# Fitting a minibinder to a response regulator

How do you cover an oily patch of protein while satisfying the charged groups around it? That is the problem posed by this largely helical site on a response regulator transcription factor from Devosia. Every structure and binding outcome here is computed, not measured.

Target sequence: MTSRVHSIAILAANPAFSSILADMLQAERGHRVPCFTEVEALTTFMVISPVDIVLLDADAEGGRELAQQLRHQPRLANPFVQIVALTRANPAFHRPLLAAGADLVLPKPVAPARLLAAVDGLLIGEQRSVVNWVGPALSAPTETRPLSTDNVVQLFPRRQD

Starting binder, 63 residues: SRMLRMIPRINRRNLRLIEEHVPDEDLKEEFLQLLREFIPIMHARYRRRRRARAAGGPPPPDD

Computed backbone of the complex, before any changes:
């Protein structure tokens, strides 16, 4: 429907969960959404086909290590793939997922509007990384990305000498 | 329109998958709630596109 179709891979154990997320992304945005239940199948696919975003169920067995495993894959077709971790874990424990290589952590139960906005923001955010702000979590990006990478200016203005 | 026919099909397919693959009642309710929240978003998009077409303008870009 748009000029470029993106590839968003889902790594999750439950096929009903994956199907709902895939349908949502396909119907609303026209993305290609391959689904995987095991990390080795996903990484094999990612070697051959560029993937723009991985949606990863971080609550599965070994799930907290999945982002790190993806980041350490040496031959991905797109080494700049962005990773969204989905988890029930308390937000205070989201930092280990970010440290492992996730670009964004979203809570379960998944809110469709929030997921769609996060995906849109990540796909656009590379062109808008300088203007991104840390924004309230409830505030869906309107042209921004939910992940802050170069937001040093915003974080430090309150620290006046 | 294609969007309008797609919504019931998506709903029916995902209801079947939930029944087939989600035995835990709490998780089932969570997936049902996810589906319930998604369907109105599709309906709202369909209405915006239909309204824009009736007005003769281009469709909204955020659909």
């Amino acid at each position: 429907m748009t000029s470029r179709v993106h590839s968003i891979a889902i790594l999750a154990a439950n096929p009903a969960f994956s199907s709902i997320l895939a349908d949502m992304l396909q119907a609303e945005r026209g993305h290609r959404v391959p689904c995987f239940t095991e990390v080795e199948a996903l990484t094999t696919f990612m070697v051959i086909s560029p993937v723009d975003i991985v949606l990863l169920d971080a609550d599965a067995e070994g799930g907290r290590e999945l982002a790190q495993q993806l980041r350490h894959q040496p031959r991905l077709a797109n080494p700049f793939v962005q990773i969204v971790a989905l988890t029930r874990a308390n937000p205070a424990f989201h930092r280990p997922l970010l440290a492992a290589g996730a670009d964004l952590v979203l809570p379960k139960p998944v809110a469709p509007a929030r997921l769609l906005a996060a995906v849109d923001g990540l796909l656009i955010g590379e062109q808008r990384s300088v203007v991104n702000w840390v924004g309230p979590a409830l505030s869906a990006p309107t042209e921004t990305r939910p992940l802050s990478t170069d937001n040093v200016v915003q974080l430090f203005p309150r620290r006046q000498d | 329109s294609r969007m309008l026919r797609m919504i019931p099909r998506i709903n029916r397919r995902n209801l079947r998958l939930i029944e087939e693959h989600v035995p835990d009642e709490d998780l089932k309710e969570e997936f049902l709630q996810l589906l319930r929240e998604f369907i109105p978003i599709m309906h709202a998009r369909y209405r915006r596109r239909r309204r824009a077409r009736a007005a003769g303008g281009p469709p909204p870009p955020d659909d």

The binder's first helix offers R13 and N14 to target D23. Its second lays F31, L34 and F38 across a surface that includes target F17, I20, M24 and P112. Each mutant is built on and compared with the current lead, initially this design. Residues belong to the binder unless marked as the target's.

## 1. E37->M

Does predicted binding go down after E37->M?

Prediction: Yes, sharply. Both side chains rest against target P112 from helix 2, so the contacts do not explain the drop. Losing the negative charge may matter. E37 stays.

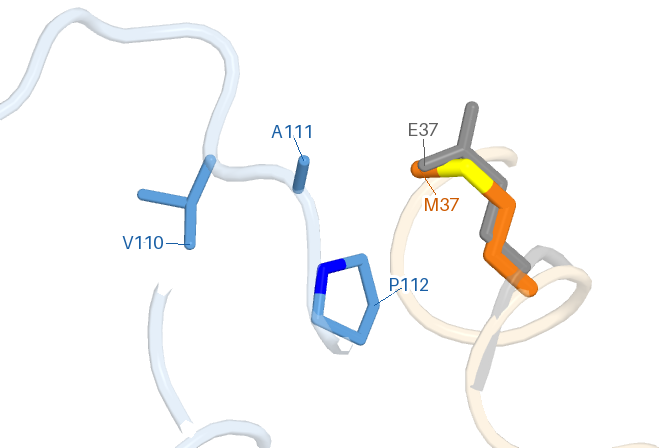
E37->M near target V110, A111 and P112, with the old side chain gray, the new one orange and target residues blue. The close-ups each come from a single predicted structure, whose polar contacts are dashed; some don't hold up in repeat predictions, and the text doesn't count them.

## 2. L34->F

What happens to modelled binding with L34->F?

Prediction: It weakens. On helix 2, leucine touches target F17, I20, V110 and P112. Phenylalanine gives up target F17 and adds target L21, M24 and A111. The larger ring reaches more residues, but apparently fits less well in this setting, and it is not kept.

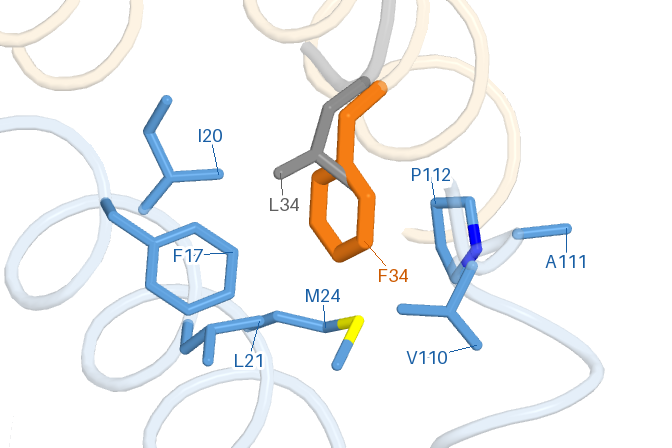
L34->F among target F17, I20, L21, M24 and P112.

## 3. L27->A, E30->I, F31->Y and D63->S

What should we expect these four replacements to do to binding?

Prediction: Weaken it greatly, so none is kept. The mutant has no reliable placement on the target. Isoleucine cannot make the salt bridge from E30, on helix 2, to target R88. That is one plausible cost, though the four effects cannot be separated.

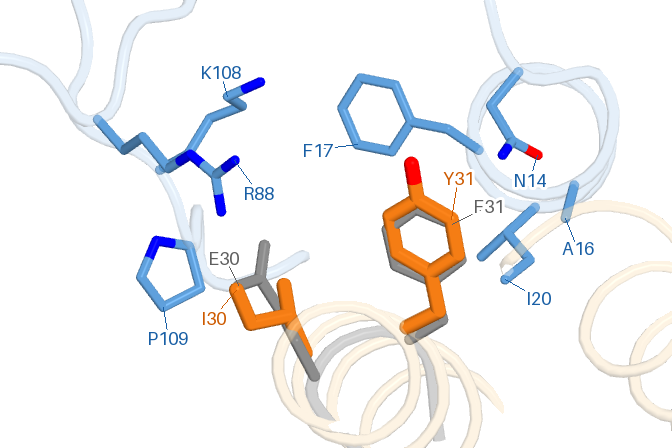
F31->Y and E30->I near target A16, F17, R88 and P109.

## 4. R51->A

Is R51->A worth keeping for predicted binding?

Prediction: Yes, binding improves. Neither residue at this helix 2 position makes lasting contact with the target, and R45 loses its salt bridge to target E28, so the contacts leave the gain unexplained. This mutant becomes the current lead.

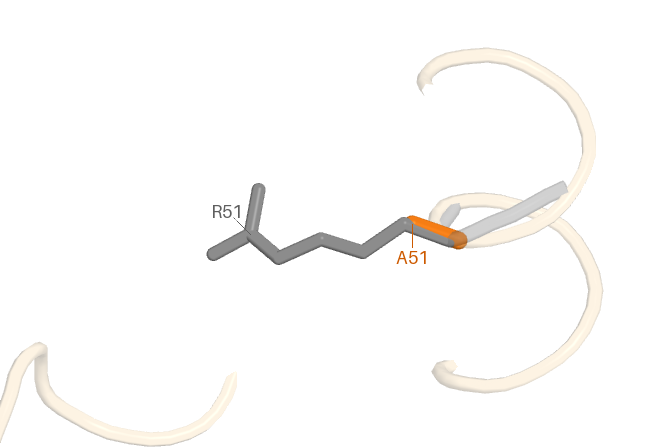
R51->A, with no target residue close enough to draw.

## 5. N14->L, L27->D, L34->M and E37->M

Is this mutant predicted to be the better binder?

Prediction: No, it is far worse and is set aside. No dependable bound arrangement emerges. Leucine cannot reproduce the hydrogen bonds from N14 to target S19 and D23, and E37->M has already fared badly alone. Either could contribute.

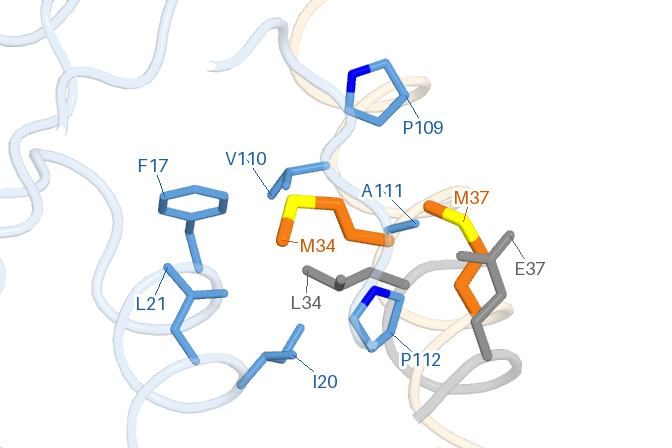
L34->M and E37->M near target F17, I20, V110 and P112.

## 6. N14->L

Is N14->L alone expected to bind the target worse?

Prediction: Yes, much worse. On helix 1, asparagine lies against target I20 and hydrogen-bonds to target S19 and D23. With leucine, the binder's position becomes uncertain. The two side chains are similar in size, which suggests that the polar amide is what counts. N14 stays.

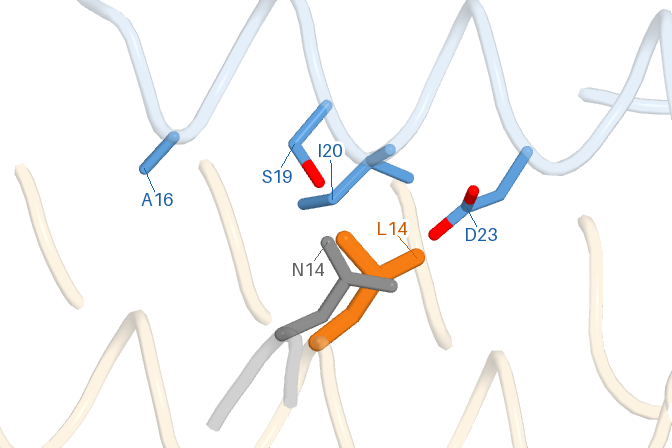
N14->L laid onto the earlier design's pose, near target S19, I20 and D23.

## 7. L34->F

With A51 now in place, does predicted binding fall after L34->F?

Prediction: Yes, it falls. The ring again trades target F17 for target L21, M24 and A111. Binder N14 also gains a hydrogen bond to the backbone of target I20, apparently too little to compensate. The current lead is unchanged.

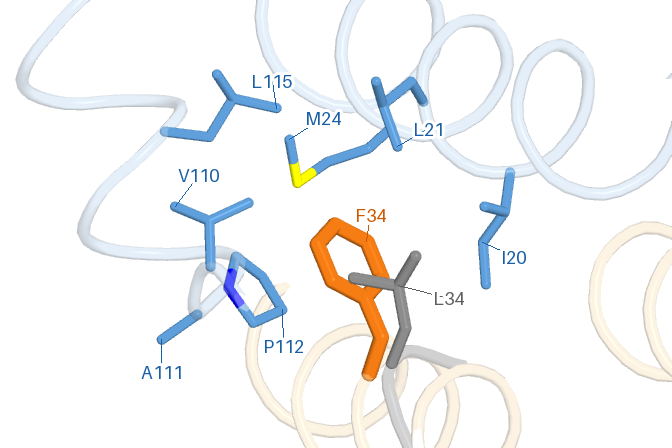
L34->F among target I20, L21, M24, P112 and L115.

## 8. N14->Y, H21->L, F31->V and F38->M

What happens to computed binding with these four replacements?

Prediction: It gets much weaker, and all are dropped. No convincing complex forms. In the current lead, N14 hydrogen-bonds to target S19 and D23, H21 meets target N14 and P15, F31 covers target A16 and F17, and F38 touches target D23 and M24. Altering both helices at once probably disturbs too much.

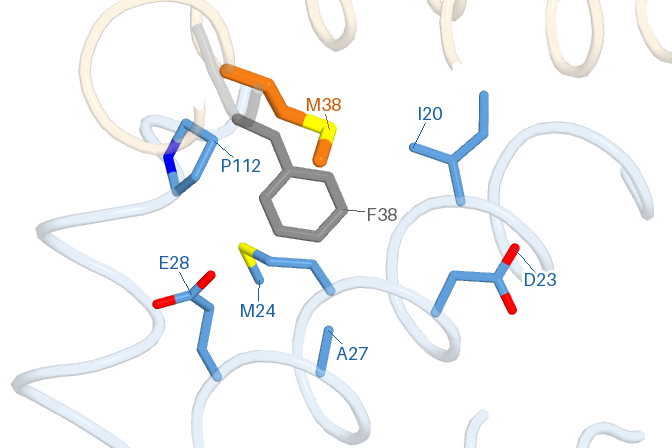
F38->M near target I20, D23, M24 and P112.

## 9. L27->W

What would you expect L27->W to do to binding strength?

Prediction: Reduce it severely. L27, on helix 2, only grazes target R88, yet the tryptophan mutant cannot be placed with confidence. The bulky indole may crowd the edge of the interface or upset the binder's own packing. L27 stays.

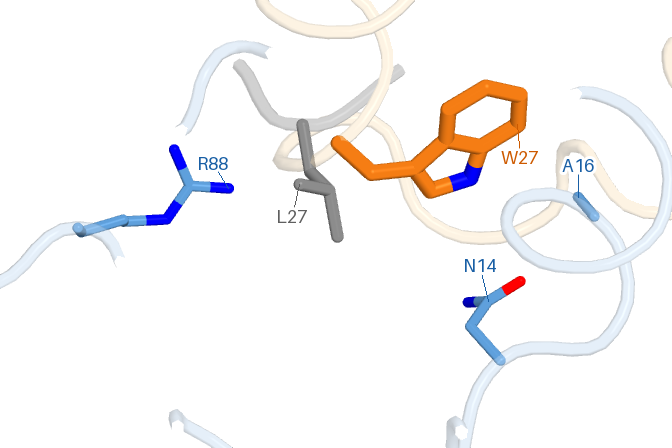
L27->W laid onto the earlier design's pose, near target N14, A16 and R88.

## 10. F31->Y

Would F31->Y be worth adopting for modelled binding?

Prediction: Not especially, as binding barely changes. Both rings sit against target A16 and F17, and binder N14 gains a hydrogen bond to the backbone of target I20. This helix 2 position seems to tolerate the added hydroxyl without profiting from it. F31 stays.

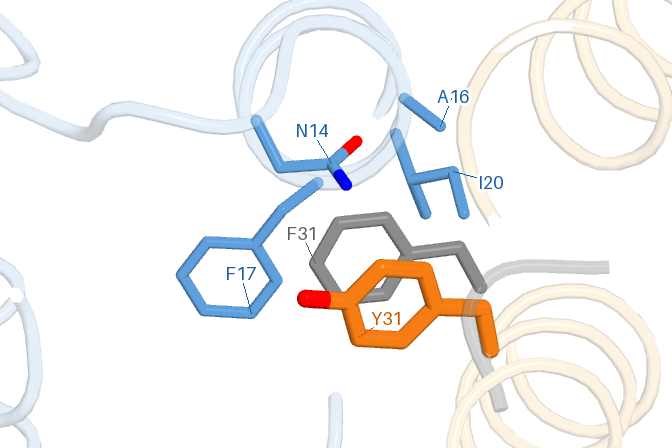
F31->Y beside target A16, F17 and I20.

## 11. F38->L

Is the F38->L mutant predicted to bind better?

Prediction: Yes, better. Leucine preserves the ring's contacts with target D23 and M24. Along the same helix, I41 now reaches target M24, while R45 touches target A27 and hydrogen-bonds to the backbone of target Q26. L34 loses target F17 and V110. The smaller side chain may let helix 2 settle differently. L38 joins A51 in the current lead.

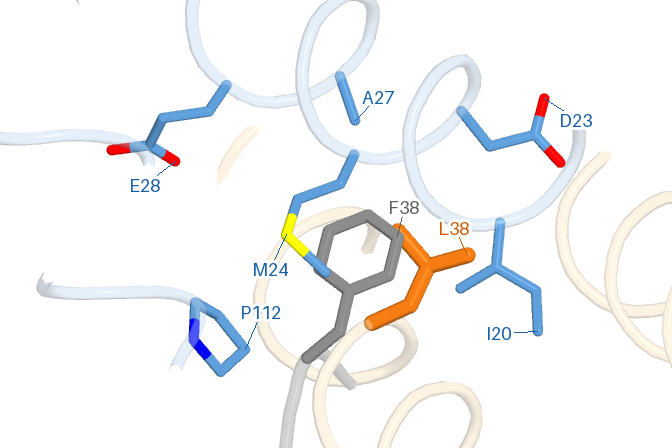
F38->L near target D23, M24, A27 and P112.

## 12. M6->Q, N11->R, L34->F and H43->Y

Is this mutant expected to bind worse?

Prediction: No, better, and all four replacements carry forward. Positions 6, 11 and 43 have no persistent target contact before or after. F34 keeps leucine's contacts with target I20, M24 and P112 and adds target L21, V110 and A111.

Nearby, N14 bonds to the backbone of target I20, L35 takes over from I18 against that residue, L38 exchanges target D23 for target P112, and I41 loses target M24. Perhaps the smaller L38 makes room for a ring that was unfavorable beside F38, one helical turn away. The other three replacements could also account for the gain.

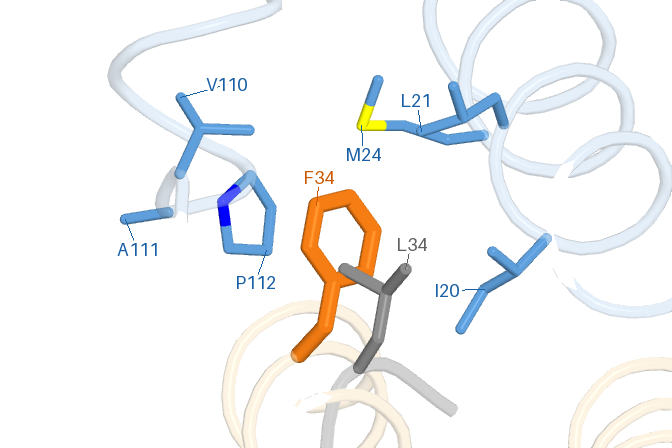
L34->F among target I20, L21, M24, V110, A111 and P112.

## 13. R13->D, E30->Y, F34->V and D63->Y

Does predicted binding drop after these replacements?

Prediction: Yes, steeply, so none is adopted. The binding geometry is unresolved. Aspartate puts a negative charge where R13 paired with target D23, tyrosine cannot replace E30's salt bridge to target R88, and valine lacks F34's reach. Any of these might hurt.

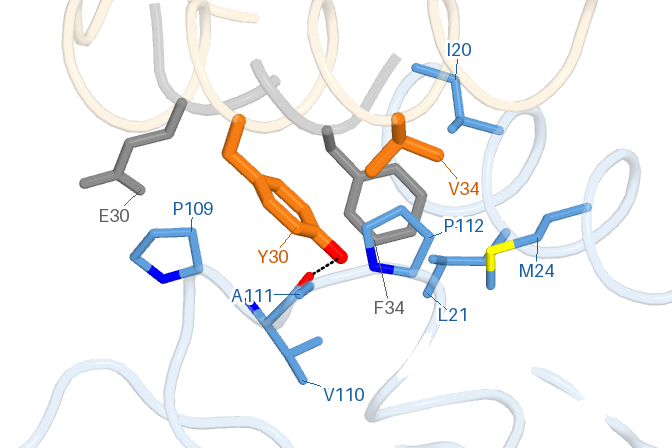
F34->V and E30->Y near target I20, M24, P109 and P112.

## 14. R13->I, I18->Y, L38->E and D62->Q

What becomes of modelled binding with this set?

Prediction: It weakens greatly, and the current lead stands. There is no trustworthy complex to inspect. Plausible causes include losing R13's salt bridge to target D23 and placing a charged glutamate where L38 meets the nonpolar target M24 and P112.

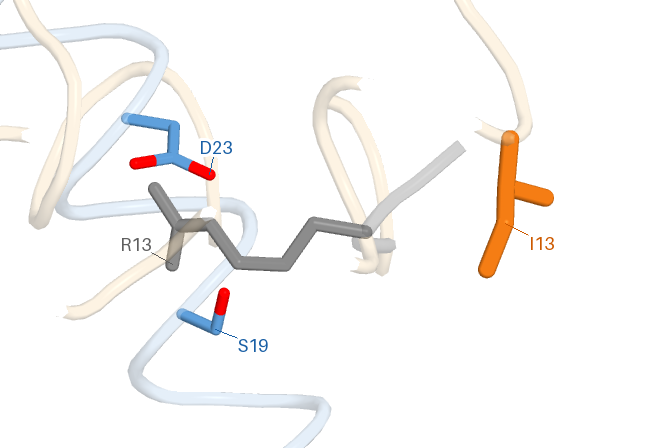
R13->I laid onto the earlier design's pose, near target S19 and D23.

## 15. E19->D

What, if anything, should we expect E19->D to do to binding?

Prediction: Probably nothing. The helix 1 side chain shortens but keeps its charge, and neither version steadily engages the target. E19 stays.

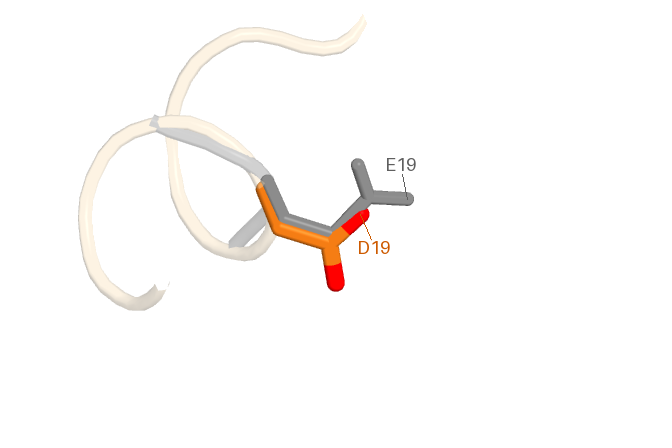
E19->D, with no target residue close enough to draw.

## 16. V22->T

Is V22->T worth keeping for computed binding?

Prediction: Not particularly, since binding stays about level. Valine and threonine have similar shapes, and both merely brush target N14 and A16 from the loop between the helices. V22 stays.

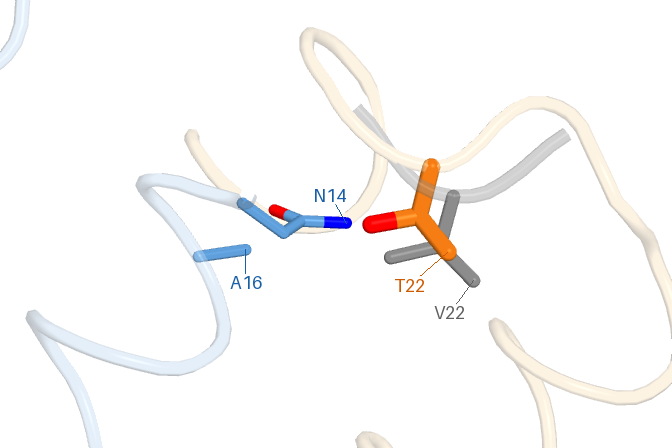
V22->T near target N14 and A16.

## What this target wants

The best design is mutant 12, which carries M6->Q, N11->R, L34->F, F38->L, H43->Y and R51->A. It is predicted to bind far better than the start, with a confidently modelled interface.

Final sequence: SRMLRQIPRIRRRNLRLIEEHVPDEDLKEEFLQFLRELIPIMYARYRRRRAARAAGGPPPPDD

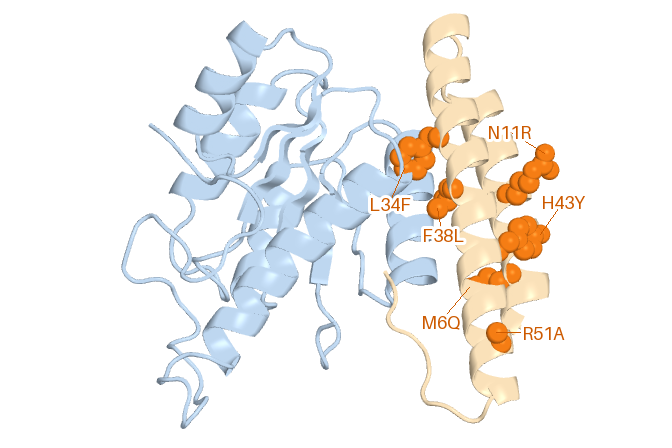
The final complex, with the target pale blue, the binder pale orange and side chains that differ from the start as orange spheres.

On helix 1, the predictions favor polar partners for target S19 and D23: an amide at position 14 and, less certainly, a positive charge at 13. On helix 2, they favor a nonpolar face, with an aromatic ring at 31 and leucine at 38. Phenylalanine at 34 belongs to the best combination, but is unfavorable in both tests beside F38. Glutamate is preferred to methionine at 37, and E30 pairs with target R88, though it is never tested alone.

The predictions argue against leucine at 14, tryptophan at 27, and combinations that remove the salt bridges at 13 and 30 or put charge at 38. They also favor judging each side chain together with its neighbors, because touching more of the target does not by itself improve modelled binding.